Side-chain replacements in a nanobody against a DUF1643 protein

The target was a DUF1643 domain-containing protein from Bacillales.

Target sequence: MFDSSSELDCKYRYLLKCDWDISLPKVTFVMLNPSVADTNICDPTLSRCINYAKKWGYGGINAVNLFAYISTDPKQLKKKTDPVGKLNDKYIIEAVEDSKLVVFAWGTEYGKLNNRNRKVVALLKTYKPHCLKKTKDGDPSHPLYLSKDLTPISY

Starting nanobody, numbered sequentially rather than by an antibody scheme: QVQLVESGGGVVQAGGSLRLSCAASGSIPDLDVVAWYRQAPGNVRRLVAAIITEYNYTNYEDSVRGRFTISRDNAENTVSLQMNSLKPEDTAIYYCNVVYVDDESGEISDSWGQGTQVTVSS

Predicted structure:
């Protein structure tokens, strides 16, 4: 059983929290953008993140995103005037302050939109971000379809 | 290119205070993060304090929280670290660091000062 909560605004989801042991530290995952399915704790991506965090000995996760705009199709991010959301950086920063590990996991290609990936890397550099795996182009791999036994590596 | 010069280091007895200053010069872009790091002998360089400039959000290493204060003066392009209640374990070389996204290349860049020694005697 999980205690979970989310921070929503009409078109945006800035933060989703899942806690199972409040006595243990948390992991923040920084992904690409929320999908409609991400409001359900049975979401395969979220489930994979929770399982990694449990295996690493953590008691909860904070799920945040490069872009807070809710869409199942990342191509839609290119069509939005503000796919990031005005509150998103604040929620990202507060989430990483609430955690002892930061894992980038936004996948290939779309993180580069409007240099958003670079902005977030710069903002979070002092928190020593990690990832599960780097792609050939240097993007932090999305958590689905990776080995269940990965440990975080320096990003 | 940003040039950083630290000052204010020295020798102080435990319980004392020092104020470090970092002056930025050259072509100074909009900085995303300004920070102080330290490196004790035989150890890796570790974060002490940082400001995320857009939101004025500060972050401190646990061992210095409540004793050290980071601040910046945009008009003077300086970053300061006020260090109070100093302990022998604070002895290290202290480095100023800035991080930004280069407007022309879009790449993440950072700059470091050469460091200033802080020695806390018991």
């Amino acid at each position: 059983m999980f205690d979970s909560s989310s921070e929503l605004d009409c078109k945006y989801r800035y933060l989703l929290k899942c806690d199972w042991d409040i006595s243990l530290p948390k992991v923040t995952f920084v992904m690409l953008n929320p999908s409609v399915a991400d409001t359900n704790i049975c979401d395969p991506t979220l489930s994979r993140c929770i399982n990694y965090a449990k295996k690493w000995g953590y008691g909860g996760i904070n799920a945040v995103n490069l872009f807070a705009y809710i869409s199942t199709d990342p191509k839609q991010l290119k069509k939005k005037t503000d796919p990031v959301g005005k509150l998103n950086d604040k929620y990202i920063i507060e989430a990483v302050e609430d955690s002892k590990l930061v894992v980038f996991a936004w996948g290939t290609e779309y993180g580069k939109l409007n240099n958003r990936n670079r902005k977030v890397v710069a903002l979070l550099k002092t928190y020593k971000p990690h990832c599960l795996k780097k792609t050939k182009d240097g993007d932090p791999s999305h958590p689905l379809y990776l080995s269940k036994d990965l440990t975080p590596i320096s990003y | 290119q940003v040039q950083l010069v630290e000052s204010g280091g020295g020798v102080v007895q435990a319980g004392g205070s020092l104020r470090l200053s970092c002056a930025a010069s050259g072509s100074i872009p909009d900085l995303d993060v300004v920070a102080w790091y330290r490196q004790a002998p035989g150890n890796v360089r570790r974060l002490v304090a940082a400001i995320i400039t857009e939101y004025n959000y500060t972050n401190y290493e646990d061992s210095v929280r409540g004793r050290f204060t980071i601040s910046r003066d945009n008009a003077e392009n300086t970053v300061s670290l006020q260090m109070n209640s100093l302990k022998p374990e604070d002895t290290a070389i202290y480095y100023c660091n800035v991080v930004y996204v280069d407007d022309e290349s879009g790449e993440i860049s950072d700059s470091w000062g050469q460091g200033t020694q802080v020695t806390v005697s018991s």

All structures and binding changes were predicted by computer, not measured in the lab.

The first design replaced a CDR3 serine of the binder, S105T, which only grazed target R118. Predicted binding was essentially unchanged. Threonine grazed the same arginine, so its extra methyl group probably had little to touch. The starting nanobody remained the current lead.

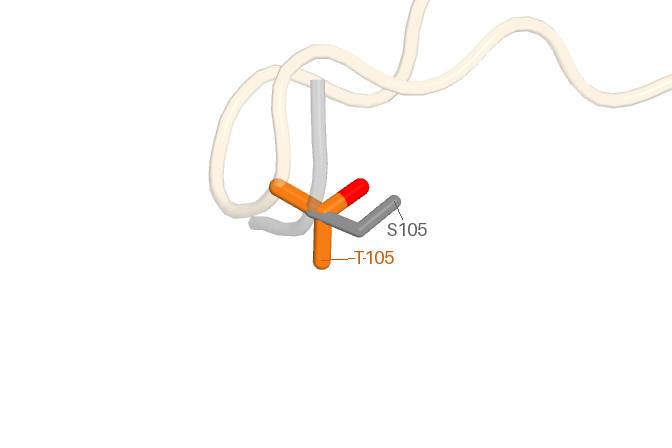
S105T, with no target residue near enough to draw; close-ups show the old side chain in gray, the new one in orange and target residues in blue. Throughout, dashed lines are the polar contacts of just the one model drawn; the discussion ignores those that don't recur across predictions.

I52V shortened a CDR2 isoleucine that rested against target I93. The predicted effect was negative. Valine touched target I93 and Y127, while binder Y57 traded its packing on target E97 for a hydrogen bond to target E94. Other contacts were gained too, so the contacts do not readily explain the decline.

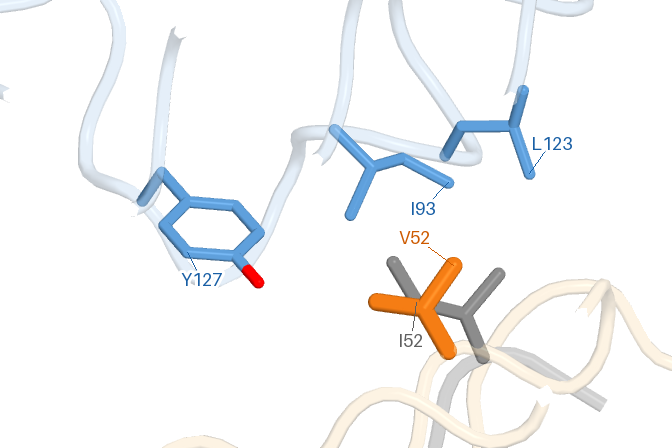
I52V beside target I93, L123 and Y127.

Y55H/G106E changed a CDR2 tyrosine that hydrogen-bonded to target D89 and packed against D89 and I93, along with a CDR3 glycine whose backbone hydrogen-bonded to target R118. Predicted binding was greatly reduced. The complex could not be modelled reliably, and either replacement might have been responsible.

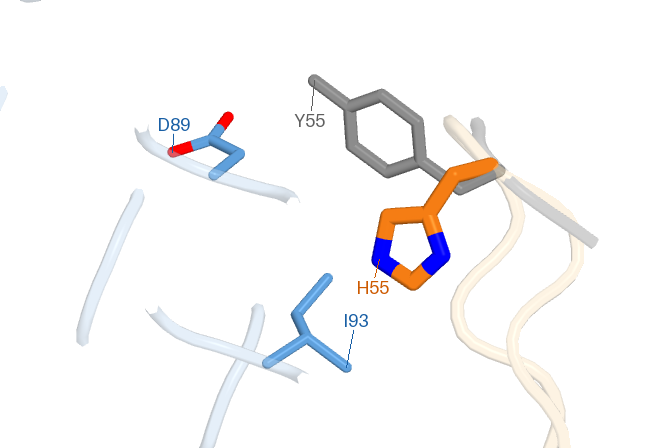
Y55H laid onto the earlier design's pose, with target D89 and I93.

Y55E altered only that tyrosine, the partner of target D89 and I93. It was predicted to weaken binding severely, and no dependable binding mode emerged. Glutamate removes the aromatic ring and would put a negative charge beside the target's aspartate, both plausible costs.

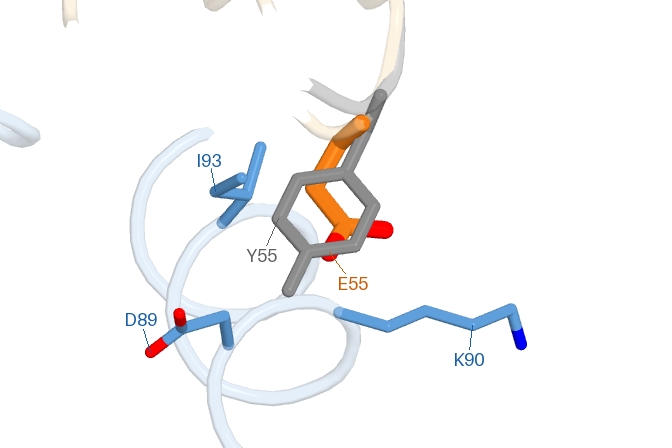
Y55E near target D89, K90 and I93.

In CDR3, D110Y replaced an aspartate that formed a salt bridge with target K125. The predicted effect was strongly negative, and the nanobody's placement became uncertain. A bulky, neutral tyrosine cannot preserve the charge pair, which was probably an important anchor.

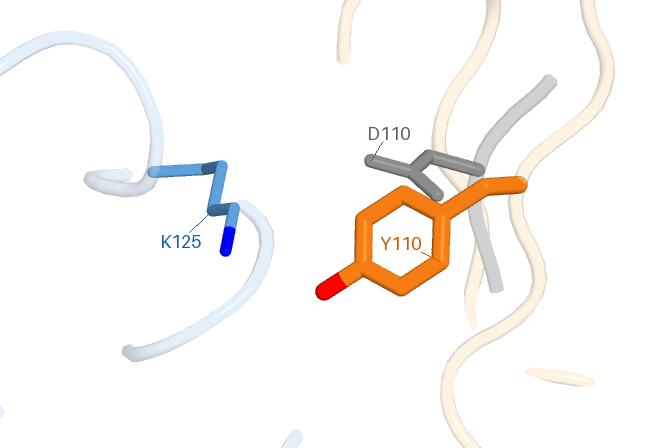
D110Y next to target K125.

A50T/S105W enlarged both a CDR2 alanine lying against target T126 and the serine at the edge of target R118. Predicted binding fell sharply, with no trustworthy structure to inspect. Branched threonine may have crowded a close contact, but the large tryptophan could also have been the cause.

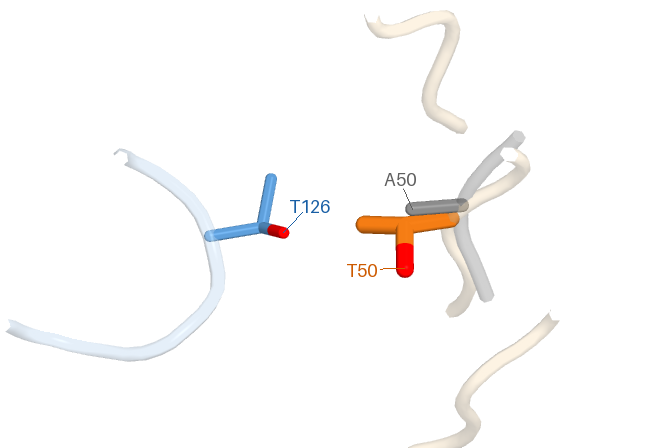
A50T with target T126.

V99A trimmed a CDR3 valine that packed against target A122 and K125. This design was predicted to weaken binding. Alanine lost the first contact and only brushed the lysine, suggesting that this position needed enough nonpolar bulk to reach the target helix.

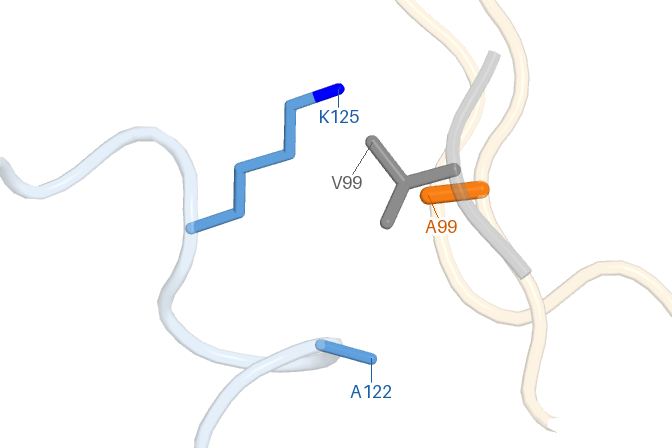
V99A facing target A122 and K125.

D32E/V33Y changed neighbors in CDR1, where the aspartate paired with target K119 and the valine touched target L123. Predicted binding was much reduced. With no reliable model of the complex, this design alone could not separate the effect of the longer acid from that of the larger ring.

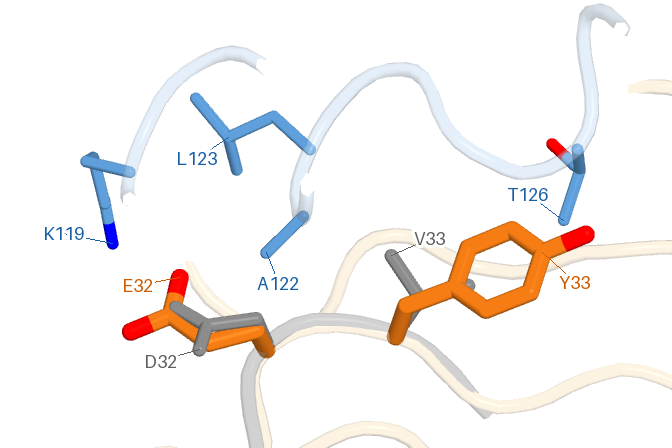
D32E/V33Y laid onto the earlier design's pose, with target K119, A122, L123 and T126.

V33I/V99L added one carbon to each of two binder valines, the first contacting target L123 and the second target A122 and K125. The predicted effect was large and negative, and the binding mode was left unresolved. Both positions faced the same helix, where even modest changes of size or branching may have spoiled the fit.

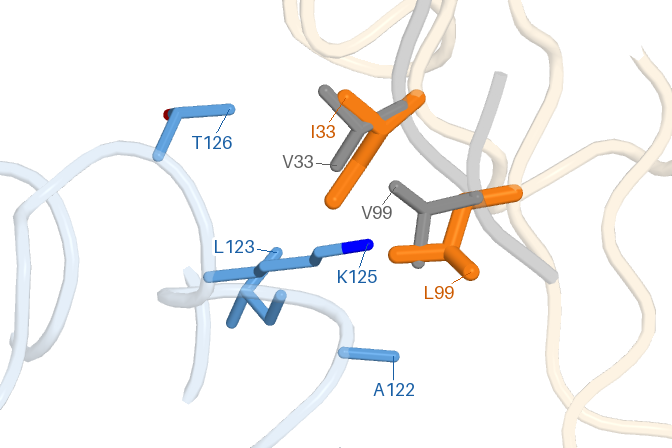
V33I/V99L beside target A122, L123, K125 and T126.

Y57R replaced a CDR2 tyrosine that lay against target I93 and E97. Predicted binding was greatly improved. Arginine kept the contact with target I93 and formed salt bridges with target E94 and E97, while binder Y55 gained packing against target K90. Arginine likely suited this spot because its hydrocarbon stem can cover a nonpolar residue while its positive tip reaches nearby acids. This design became the current lead, and Y57R was carried forward.

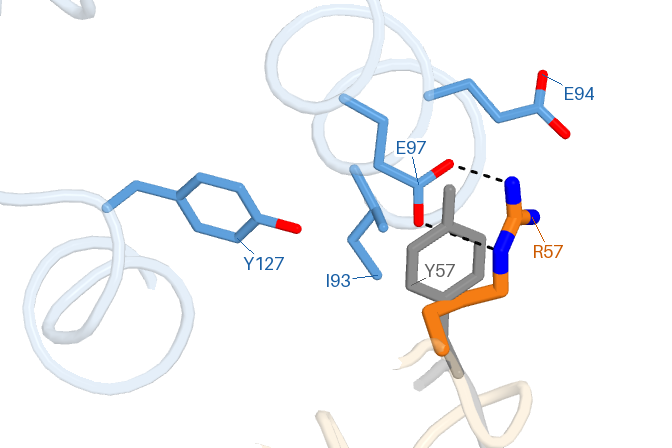
Y57R among target I93, E94, E97 and Y127.

A50E/S105E put glutamates in place of the alanine against target T126 and the serine near target R118. The pair was predicted to weaken binding drastically and gave no credible pose. Both designs that enlarged binder A50 fared badly, hinting at limited room there, although both also altered binder S105.

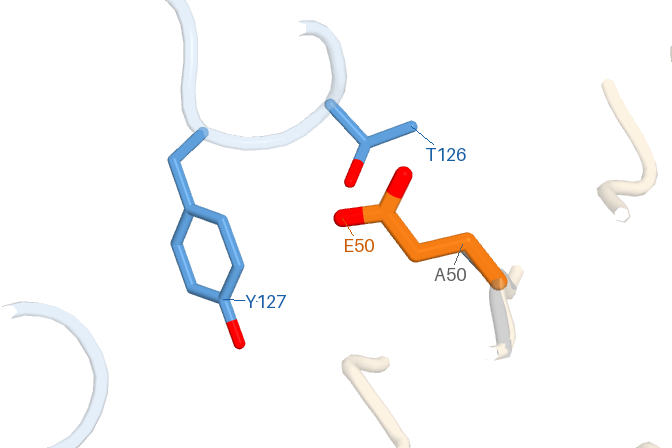
A50E laid onto the earlier design's pose, with target T126 and Y127.

In CDR3, E107Q/I108Y replaced a glutamate salt-bridged to target R118 and an isoleucine packed against target R118 and V121. Predicted binding dropped far below that of the current lead. Glutamine scarcely reached the arginine, and tyrosine lay against target A122 instead. Binder D32, V33 and Y55 also lost their respective contacts with target K119, L123 and K90. The lost charge, the added bulk or both may have shifted the wider interface.

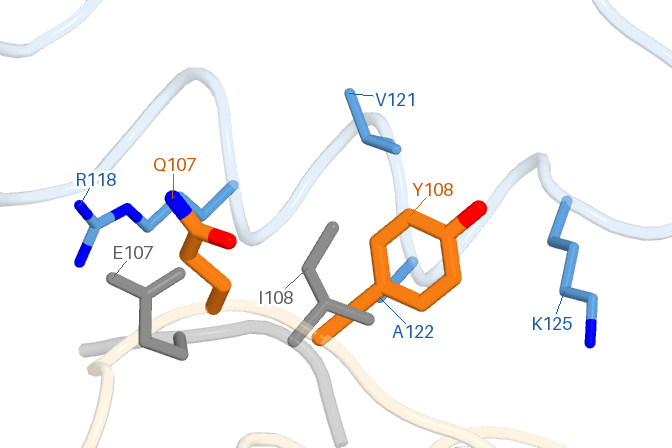
E107Q/I108Y with target R118, V121, A122 and K125.

V33Y, now without a change at binder D32, replaced the valine touching target L123. The predicted effect was strongly negative, and the complex could not be placed with confidence. The ring was probably too large for this site, which could also account for the earlier D32E/V33Y result.

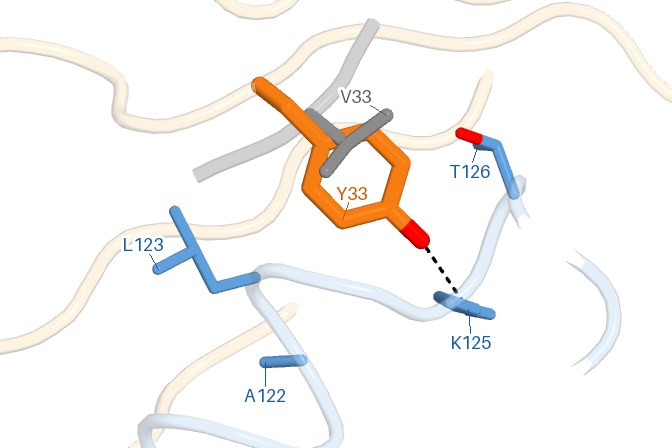
V33Y near target A122, L123, K125 and T126.

V99I/V101L enlarged two CDR3 valines, one packed against target A122 and K125, the other only skimming target R118, K119 and A122. This design was predicted to strengthen binding. Isoleucine kept both contacts, leucine settled against target R118, and the hydrogen bond from binder Y55 to target D89, seen in the starting design, reappeared. Fuller packing along the helix is a likely explanation, though neither replacement was tested alone. Both joined Y57R in the current lead.

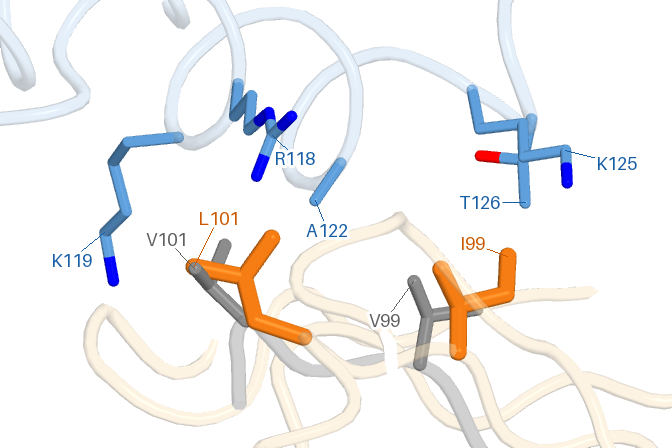
V99I/V101L along target R118, K119, A122, K125 and T126.

Y55I exchanged the tyrosine that hydrogen-bonded to target D89 and packed against D89 and I93. Predicted binding was sharply reduced. Isoleucine retained only the I93 contact, while binder A50 lost its packing on target T126 and binder R57 its packing on target I93. Together with the earlier replacements here, this suggested that the site favored tyrosine's combination of a broad ring and a hydrogen-bonding tip.

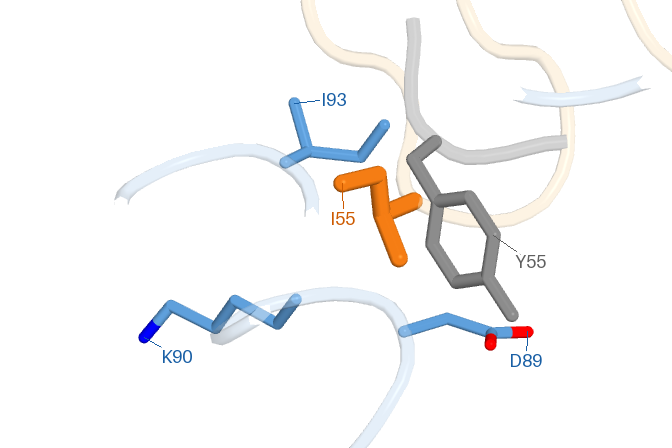
Y55I beside target D89, K90 and I93.

D32E/S109T lengthened the aspartate paired with target K119 and changed a CDR3 serine that had no consistent target contact. The predicted effect was negative. Glutamate kept the salt bridge and added packing against target K119 and A122, while threonine still made no lasting contact. These contacts do not explain the loss.

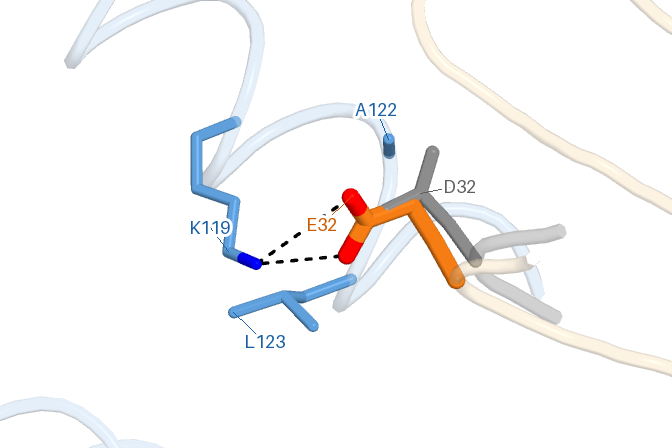
D32E with target K119, A122 and L123.

R57S shortened the binder arginine that covered target I93 and bridged to target E94 and E97. Predicted binding was reduced. Serine made only glancing contact with target I93 and E97 and formed no salt bridges, supporting the idea that reach and positive charge made arginine useful.

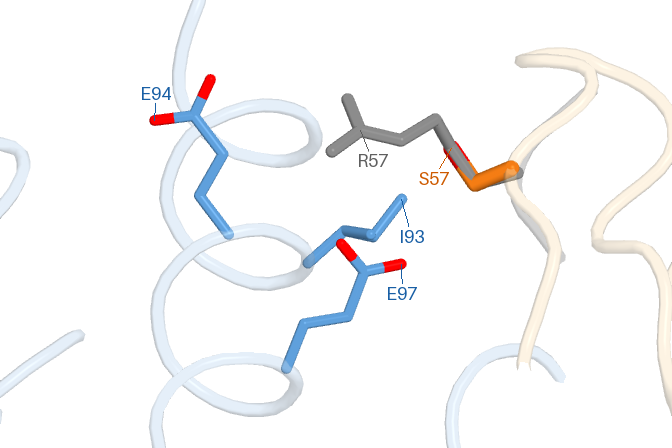
R57S facing target I93, E94 and E97.

I108H replaced the CDR3 isoleucine, which in the current lead lay across target R118, V121 and A122. It was predicted to weaken binding. Histidine packed only against A122, and binder G106 lost its backbone hydrogen bond to target R118, although binder N59 gained one to the backbone of target T126. As with tyrosine earlier, a flat, more polar ring seemed to fit this patch less well than a branched aliphatic chain.

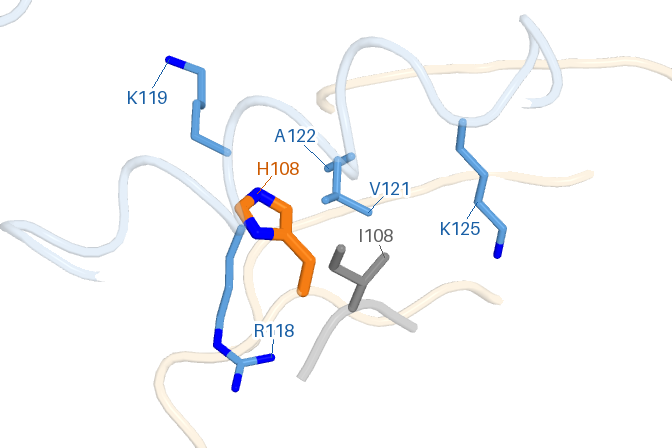
I108H near target R118, K119, V121, A122 and K125.

The best design overall was Y57R/V99I/V101L. Its interface was modelled with confidence, and its predicted binding was greatly improved over that of the starting nanobody.

Final sequence: QVQLVESGGGVVQAGGSLRLSCAASGSIPDLDVVAWYRQAPGNVRRLVAAIITEYNRTNYEDSVRGRFTISRDNAENTVSLQMNSLKPEDTAIYYCNVIYLDDESGEISDSWGQGTQVTVSS

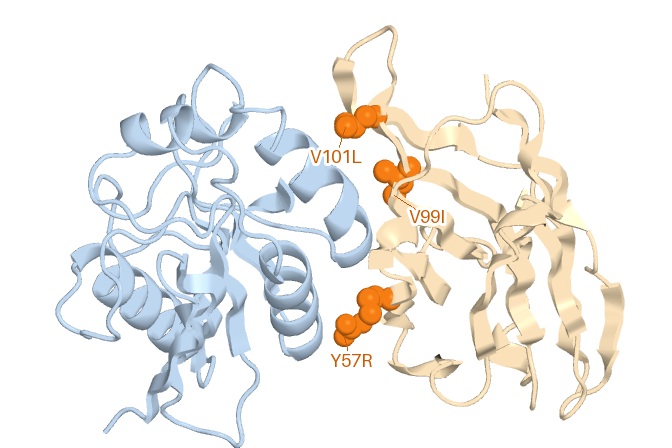
The whole final complex, with the target in pale blue, the binder in pale orange and side chains that differ from the start as orange spheres.

The predictions favor a binder that engages two helical stretches of this target. Against target D89 to E97, they favor tyrosine at binder position 55 to hydrogen-bond with D89, isoleucine at 52 against I93, and a long, positive arginine at 57 to reach E94 and E97. Against target R118 to T126, they favor closely fitted aliphatic side chains: valine at binder position 33, isoleucine at 99 together with leucine at 101, isoleucine at 108 and probably a small alanine at 50. Binder D32 and D110 flank this packing by pairing with target K119 and K125, and the backbone of binder G106 holds target R118.

The predictions argue against replacing binder Y55, giving up the charge at 57 or 110, shrinking 52 or 99, and putting rings at 33 or 108. They also counsel care with conservative replacements, since some designs that added contacts still had weaker predicted binding.